Student: The target is the S4 RNA-binding domain of Streptomyces coelicolor tyrosine--tRNA ligase: APVVDLFAEVGLVASKSAARRTVKEGGAYVNNAKVTGEDAVPAKEDLLHGRWLVLRRGKKNLAAVEI

The starting nanobody, numbered sequentially, is: QVQLQESGGGLVMTGGSLRLSCAVSGRTSGRYILAWFRQAPGKEREFVSGMLESEDDTYSADSVKDRFTISRDKTKNTVYLQMNSLKPEDTAVYYCAAIPFVRRGSGGIELPNDYWGQGTQVTVSS

The predicted pose of the binder on its target:
């Protein structure tokens, strides 16, 4: 799934549009790596234990999502 | 509800080491990641390091990743942050946090509450 969909699904942002703005502004992170493309999709290799990702908005808003 | 209590902060010289502890008590109905954040005077709280269910699944901010190590003792329900090669820039209140773990496909349910400790002061002097 696209990173922007994940951010909206877990409630880190209110909508997919808000997620896209967050990425554009440089405030979205997956596994502590900055997301640089609005169309980014996590690779299978990025899944922790093959099952989850850690998402962060800004400096302190975190959620972990199980895939 | 989860309760978190930090300890181990203090004054340390540049280049020194400290180990912070976070006692985790209480119960949740979900899964959480355990993380350390810090907040320096006049700045926003920032992520330092976090872990999932094992030490192999740790994540640290670039500024600390070669100096700080997060770990957990499951038998004591305690999370640690080992801080080495401390710099004045590391001066901050350090917070332990439990961050919600969300299952995809749950229908857009609101994110569960984060839980935060009261913080422990770390001061690194020149």
């Amino acid at each position: 799934a696209p990173v922007v969909d994940l951010f909206a699904e877990v409630g880190l942002v209110a909508s997919k549009s808000a997620a896209r703005r967050t990425v554009k502004e440089g405030g979205a992170y997956v596994n502590n790596a900055k997301v640089t493309g609005e169309d980014a999709v996590p690779a299978k290799e990025d899944l922790l234990h093959g099952r989850w990702l850690v998402l962060r908005r800004g400096k302190k808003n975190l959620a972990a999502v199980e895939i | 509800q989860v309760q978190l209590q930090e300890s181990g902060g203090g004054l340390v010289m540049t280049g020194g080491s400290l180990r912070l502890s976070c006692a985790v008590s209480g119960r949740t109905s979900g899964r959480y990641i355990l993380a350390w954040f810090r907040q320096a005077p006049g700045k926003e709280r920032e992520f330092v390091s976090g872990m999932l269910e094992s030490e192999d699944d740790t994540y640290s901010a670039d500024s600390v990743k070669d100096r700080f190590t997060i770990s957990r003792d499951k038998t004591k329900n305690t999370v640690y942050l080992q801080m080495n090669s401390l710099k004045p820039e590391d001066t901050a209140v350090y917070y332990c946090a439990a961050i919600p773990f969300v299952r995809r496909g749950s229908g857009g349910i609101e994110l569960p509450n984060d839980y935060w400790g009261q913080g422990t002061q770390v001061t690194v002097s020149s």

Tutor: All structures and binding effects here are computational predictions, with no experimental measurements behind them.

Student: What does the first trial, L52R in the binder's CDR2, do?

Tutor: Computed binding stays about the same. Leucine touches the target's L48, W52 and V54; arginine instead forms a salt bridge with E66 but approaches positively charged R51. These effects may cancel. The starting sequence remains the working design.

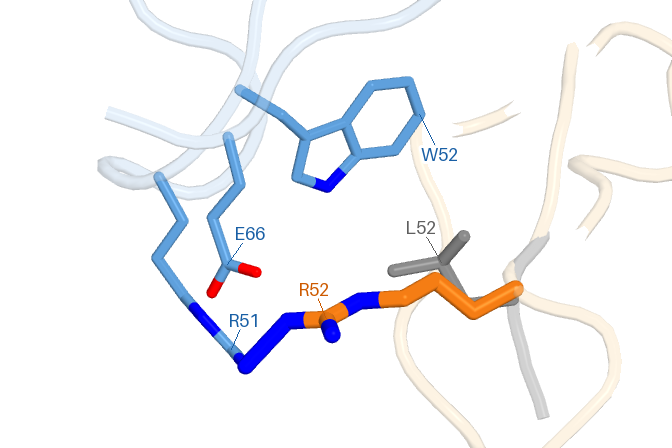
L52R near target R51, W52 and E66, with the old side chain gray, the new orange and target residues blue. The close-ups each come from a single predicted structure, whose polar contacts are dashed; the text counts only contacts that most of the models share.

Student: What about D57S, F101L and L111I together?

Tutor: Computed binding holds steady, so none is kept. Serine loses the hydrogen bond to target H49, L101 trades target W52 for V65, and I111 shifts from target A63 to V10, G11 and L12.

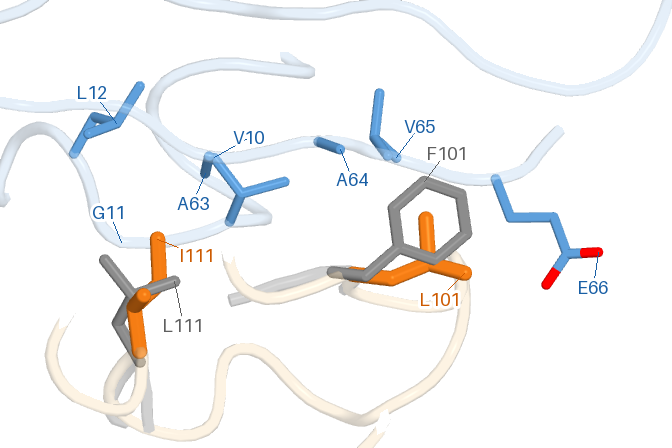
F101L and L111I beside target V10 to L12 and A63 to E66.

Student: And D57N alone?

Tutor: Computed binding hardly moves, and aspartate stays. Its hydrogen bond to target H49 gives way to glancing contacts with H49, R51 and W52, suggesting that bond is dispensable.

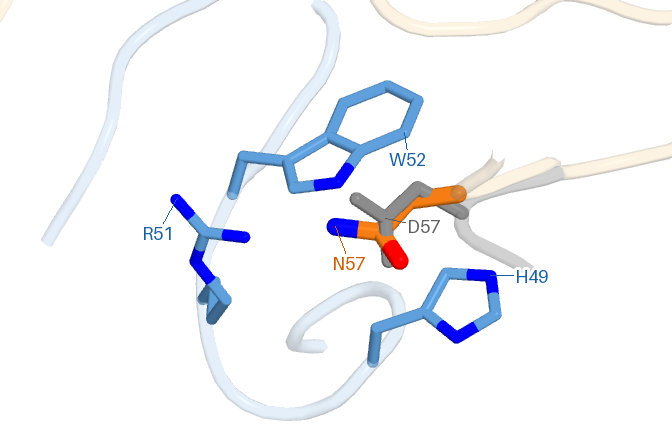
D57N with target H49, R51 and W52.

Student: How does F101L fare by itself?

Tutor: It leaves computed binding about level and is dropped. Both CDR3 side chains reach target W52 and A64, so leucine may preserve enough hydrophobic contact.

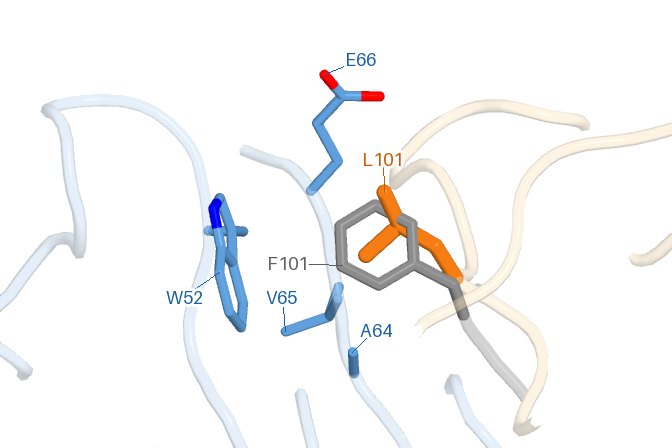
F101L among target W52, A64, V65 and E66.

Student: What happens with R104K?

Tutor: There is no real change in computed binding, so arginine remains. Lysine loses the salt bridge to target E9 and contacts with V65 and I67, but retains L6 and the backbone bond to E66. A new backbone hydrogen bond from binder G105 to target E9 may compensate.

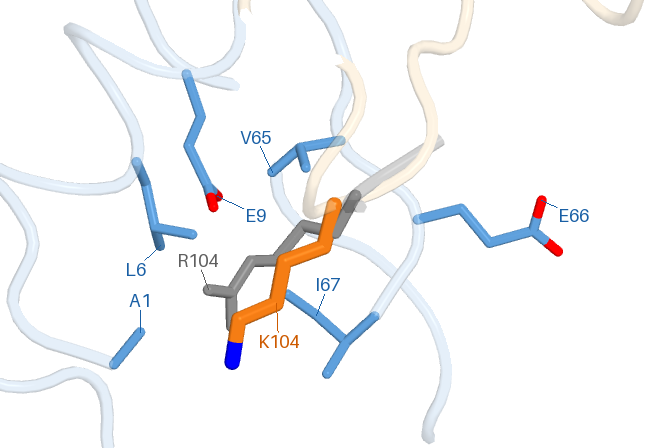
R104K near target L6, E9 and V65 to I67.

Student: And P100L?

Tutor: Computed binding is much the same, and proline stays. Either residue bonds to target A64 backbone to backbone, which need not depend on the side chain.

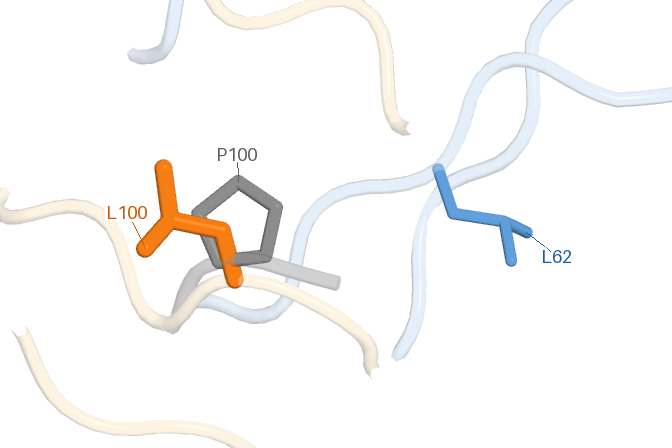
P100L beside target L62.

Student: What do G30S, E53W and D56G do?

Tutor: They make little difference to computed binding and are set aside. None of these CDR1 and CDR2 positions touches the target consistently, before or after.

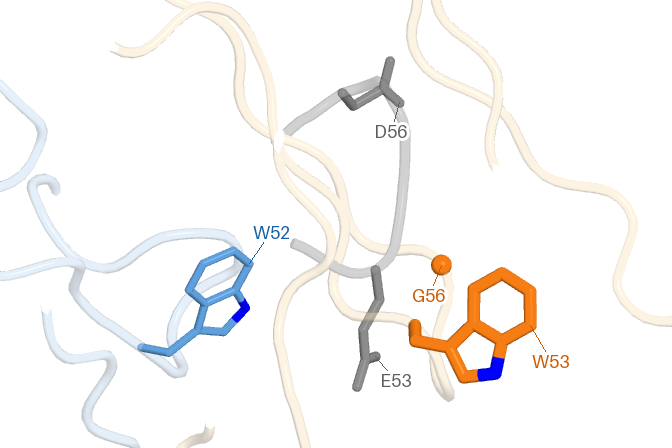
E53W and D56G with target W52.

Student: How about Y59F, P100G and D114S?

Tutor: Computed binding stays level, leaving the working design unchanged. F59 keeps target L48 while trading N31 for H49 and W52. G100 preserves the bond to target A64, and S114 gains one to the backbone of target L62, without net benefit.

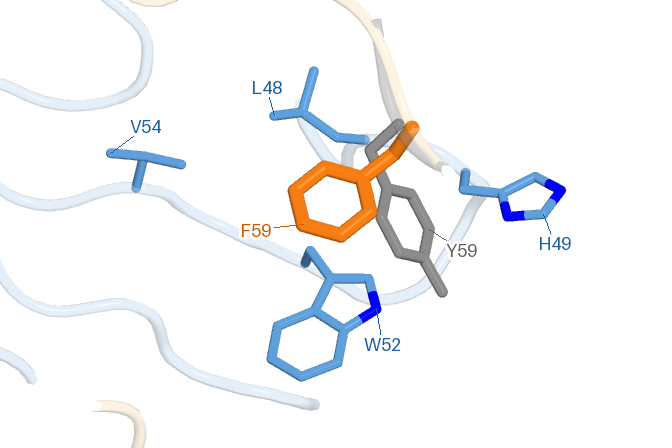
Y59F among target L48, H49, W52 and V54.

Student: What follows from D56G, T58S and V102I?

Tutor: Computed binding goes up, and all three enter the working design. S58 gains a backbone hydrogen bond to target H49. I102, like valine, touches target V10 and pairs with the backbone of A64 and E66. G56 has no lasting contact, but nearby binder E55 gains a salt bridge to target R51, and binder D57 reaches target W52. CDR2 may be settling better, though no single mutation can be credited.

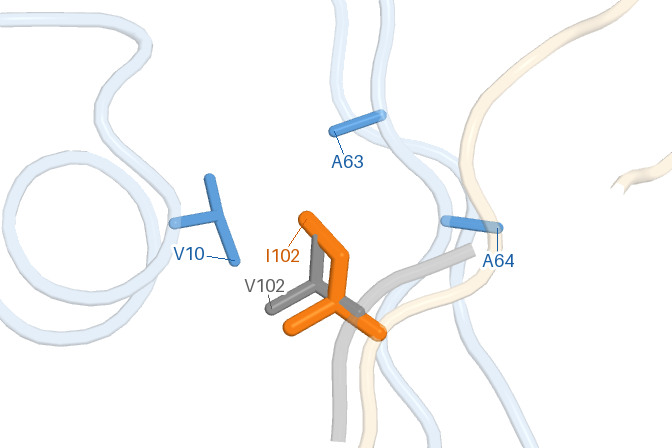
V102I near target V10, A63 and A64.

Student: And T28I, E55G and S58T?

Tutor: Computed binding goes down, so they are discarded. Glycine removes the salt bridge to target R51, and binder L52 and D57 lose target W52. Those losses are plausible causes, since T58 keeps the bond to target H49 and position 28 has no stable contact.

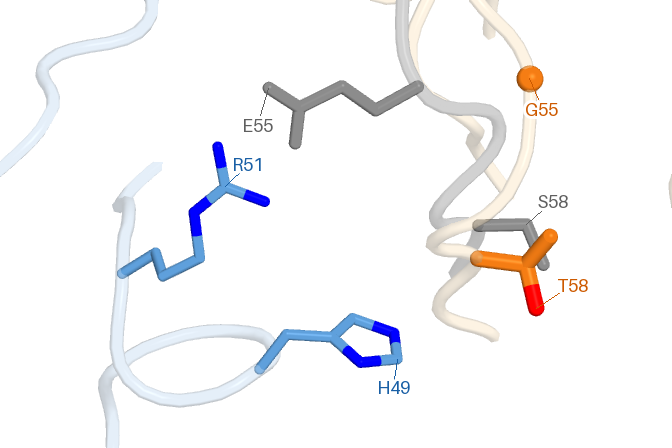
S58T and E55G beside target H49 and R51.

Student: What about R31T, Y59L and R104V?

Tutor: Computed binding drops sharply, and none is kept. The arginines form salt bridges, R31 with target E66 and R104 with target E9, while tyrosine lies against target L48 and V54. The mutant cannot be placed reliably, so which loss matters is unclear.

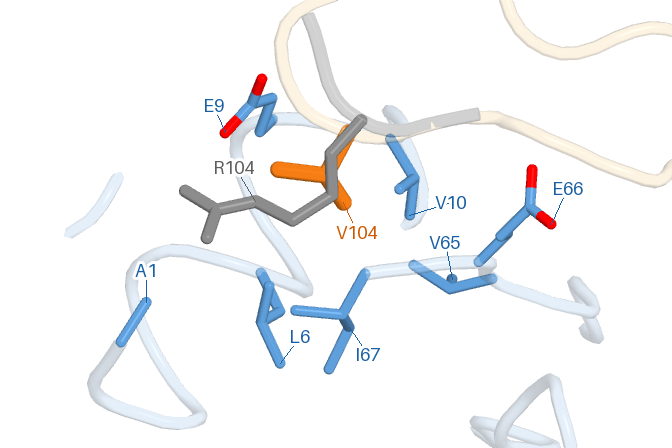
R104V with target L6, E9, V10 and V65 to I67.

Student: How do I99N, F101I and I102R fare?

Tutor: They bring computed binding down and are dropped. N99 loses target A63, I101 loses target W52 and E66, and binder P100 loses its bond to target A64. R102 preserves isoleucine's contacts. Thinner hydrophobic coverage of the target's strands may be responsible.

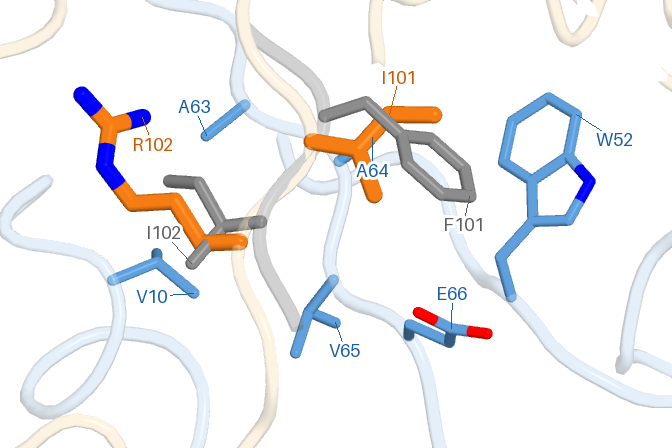
I102R and F101I near target V10, W52 and A63 to E66.

Student: What does R104Q do?

Tutor: Computed binding goes down, so arginine stays. Glutamine keeps target L6, I67 and the E66 backbone bond but loses E9 and V65; elsewhere, binder L52 and D57 lose target W52. Lysine gives up the salt bridge harmlessly in the starting design, so that loss alone seems an incomplete explanation.

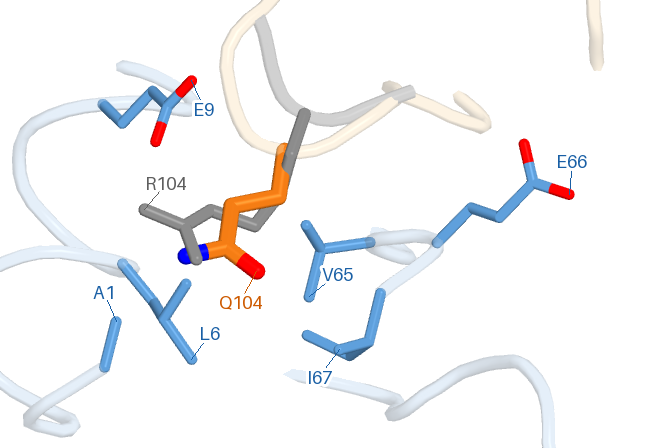
R104Q beside target L6, E9 and V65 to I67.

Student: And P100R, R103P and G105L?

Tutor: Computed binding falls a long way, and the set is rejected. In the working design, P100 bonds to target A64, R103 pairs with target E66, and G105 grazes target E9. No dependable complex emerges for the mutant. Moving proline and replacing flexible glycine might distort CDR3.

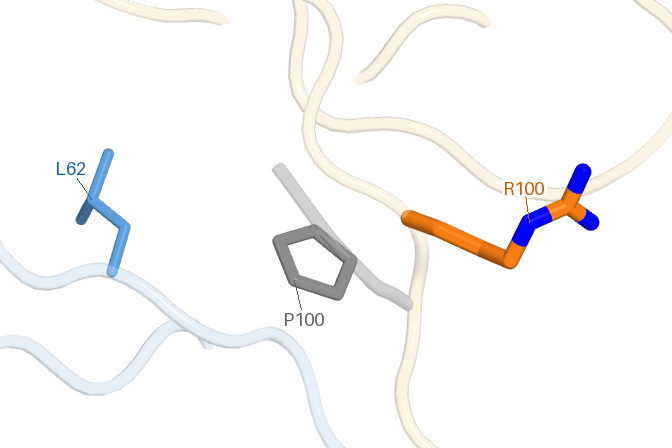
P100R near target L62.

Student: What comes of I33W, F101Y and R103H?

Tutor: Computed binding goes far down, so none carries forward. I33 and F101 both contact target W52 and A64, where larger replacements might crowd each other, and histidine probably weakens the attraction to target E66. Without a trustworthy mutant structure, this is conjecture.

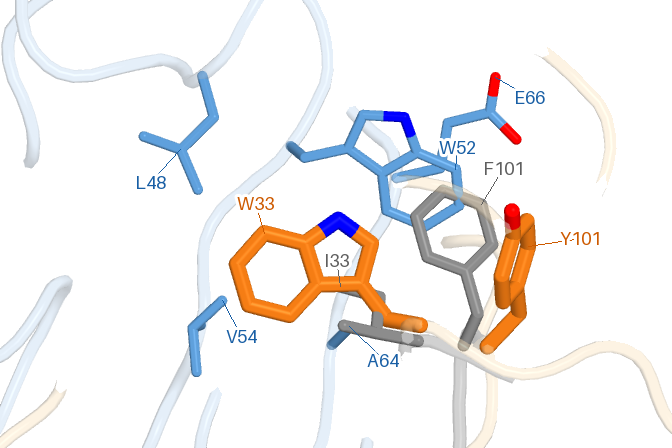
I33W and F101Y among target L48, W52, V54, A64 and E66.

Student: What about D57N on the current working design?

Tutor: This time computed binding goes up, and the mutation is kept. Asparagine stays against target H49 and W52 while giving up a salt bridge to R51, and binder L111 gains target G11. The contacts do not clearly explain the rise. Perhaps, with binder E55 now pairing with target R51, a neutral neighbour is easier to bury. A mutation's effect can depend on its surroundings.

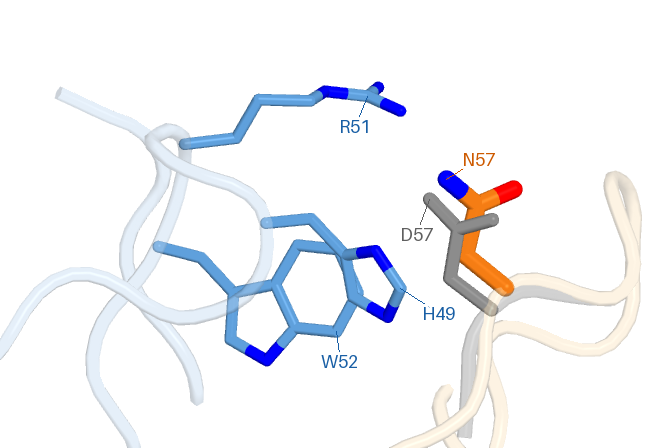
D57N beside target H49, R51 and W52.

Student: How about E53W, R104Y and D114L?

Tutor: Computed binding rises, and all three join the working design. Y104 loses the salt bridge and target I67, but lies against A1, L6, E9 and V65 and keeps the E66 backbone bond. L114 exchanges a hydrogen bond for packing against target N61 and L62, and binder G107 gains a backbone bond to target E9. W53 makes no persistent contact. Better nonpolar packing may help, but the contributions cannot be separated.

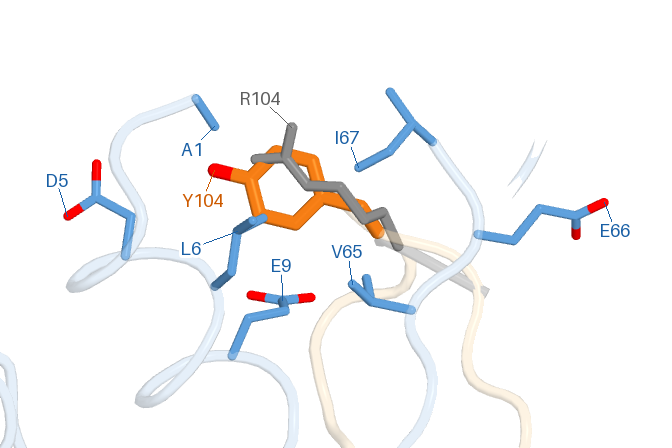
R104Y among target A1, L6, E9 and V65 to I67.

Student: And N57D, F101W and R103E?

Tutor: Computed binding goes down steeply, and they are discarded. D57 regains the salt bridge to target R51, but both it and W101 lose target W52. E103 brings negative charge near target E66, which loses its salt bridge with binder R31. Repulsion and lost packing may both contribute.

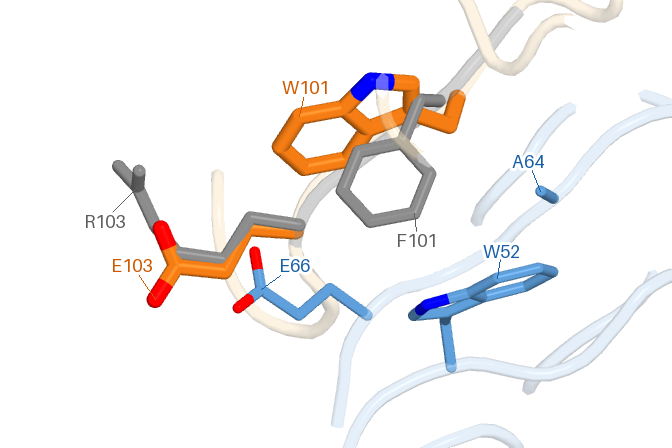
F101W and R103E near target W52, A64 and E66.

Student: Which design is best overall?

Tutor: The one carrying E53W, D56G, D57N, T58S, V102I, R104Y and D114L. Its computed binding is far above the start's, and its interface is confidently predicted: QVQLQESGGGLVMTGGSLRLSCAVSGRTSGRYILAWFRQAPGKEREFVSGMLWSEGNSYSADSVKDRFTISRDKTKNTVYLQMNSLKPEDTAVYYCAAIPFIRYGSGGIELPNLYWGQGTQVTVSS

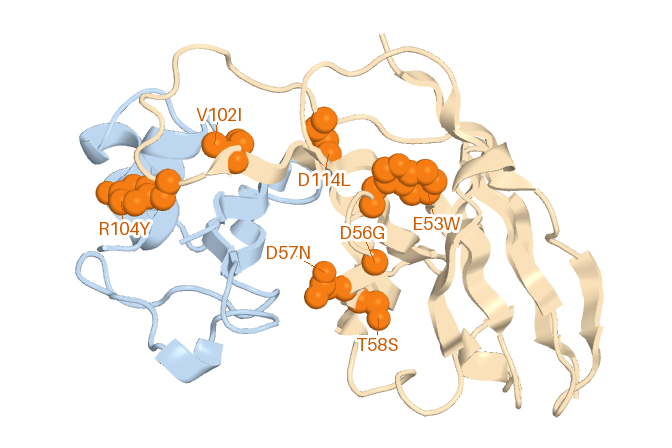
The final complex, with the target pale blue, the binder pale orange and side chains that differ from the start as orange spheres.

Student: So what does this target want from a binder?

Tutor: The predictions favor a CDR3 whose backbone at 100, 102 and 104 pairs with target A64 and E66. Around it they favor hydrophobic side chains: I99 and L114 at target L62, phenylalanine or perhaps leucine at 101 reaching target W52, and I102 at target V10. Position 104 seems to suit a long cationic or aromatic side chain beside the target's helix.

In CDR2, they favor acidic E55 facing target R51 and, alongside G56 and S58, neutral N57 against target H49 and W52. They disfavor glutamine at 104 and, judging only from combined mutations, negative charge near target E66, extra bulk at binder positions 33 and 101, and changes likely to distort CDR3.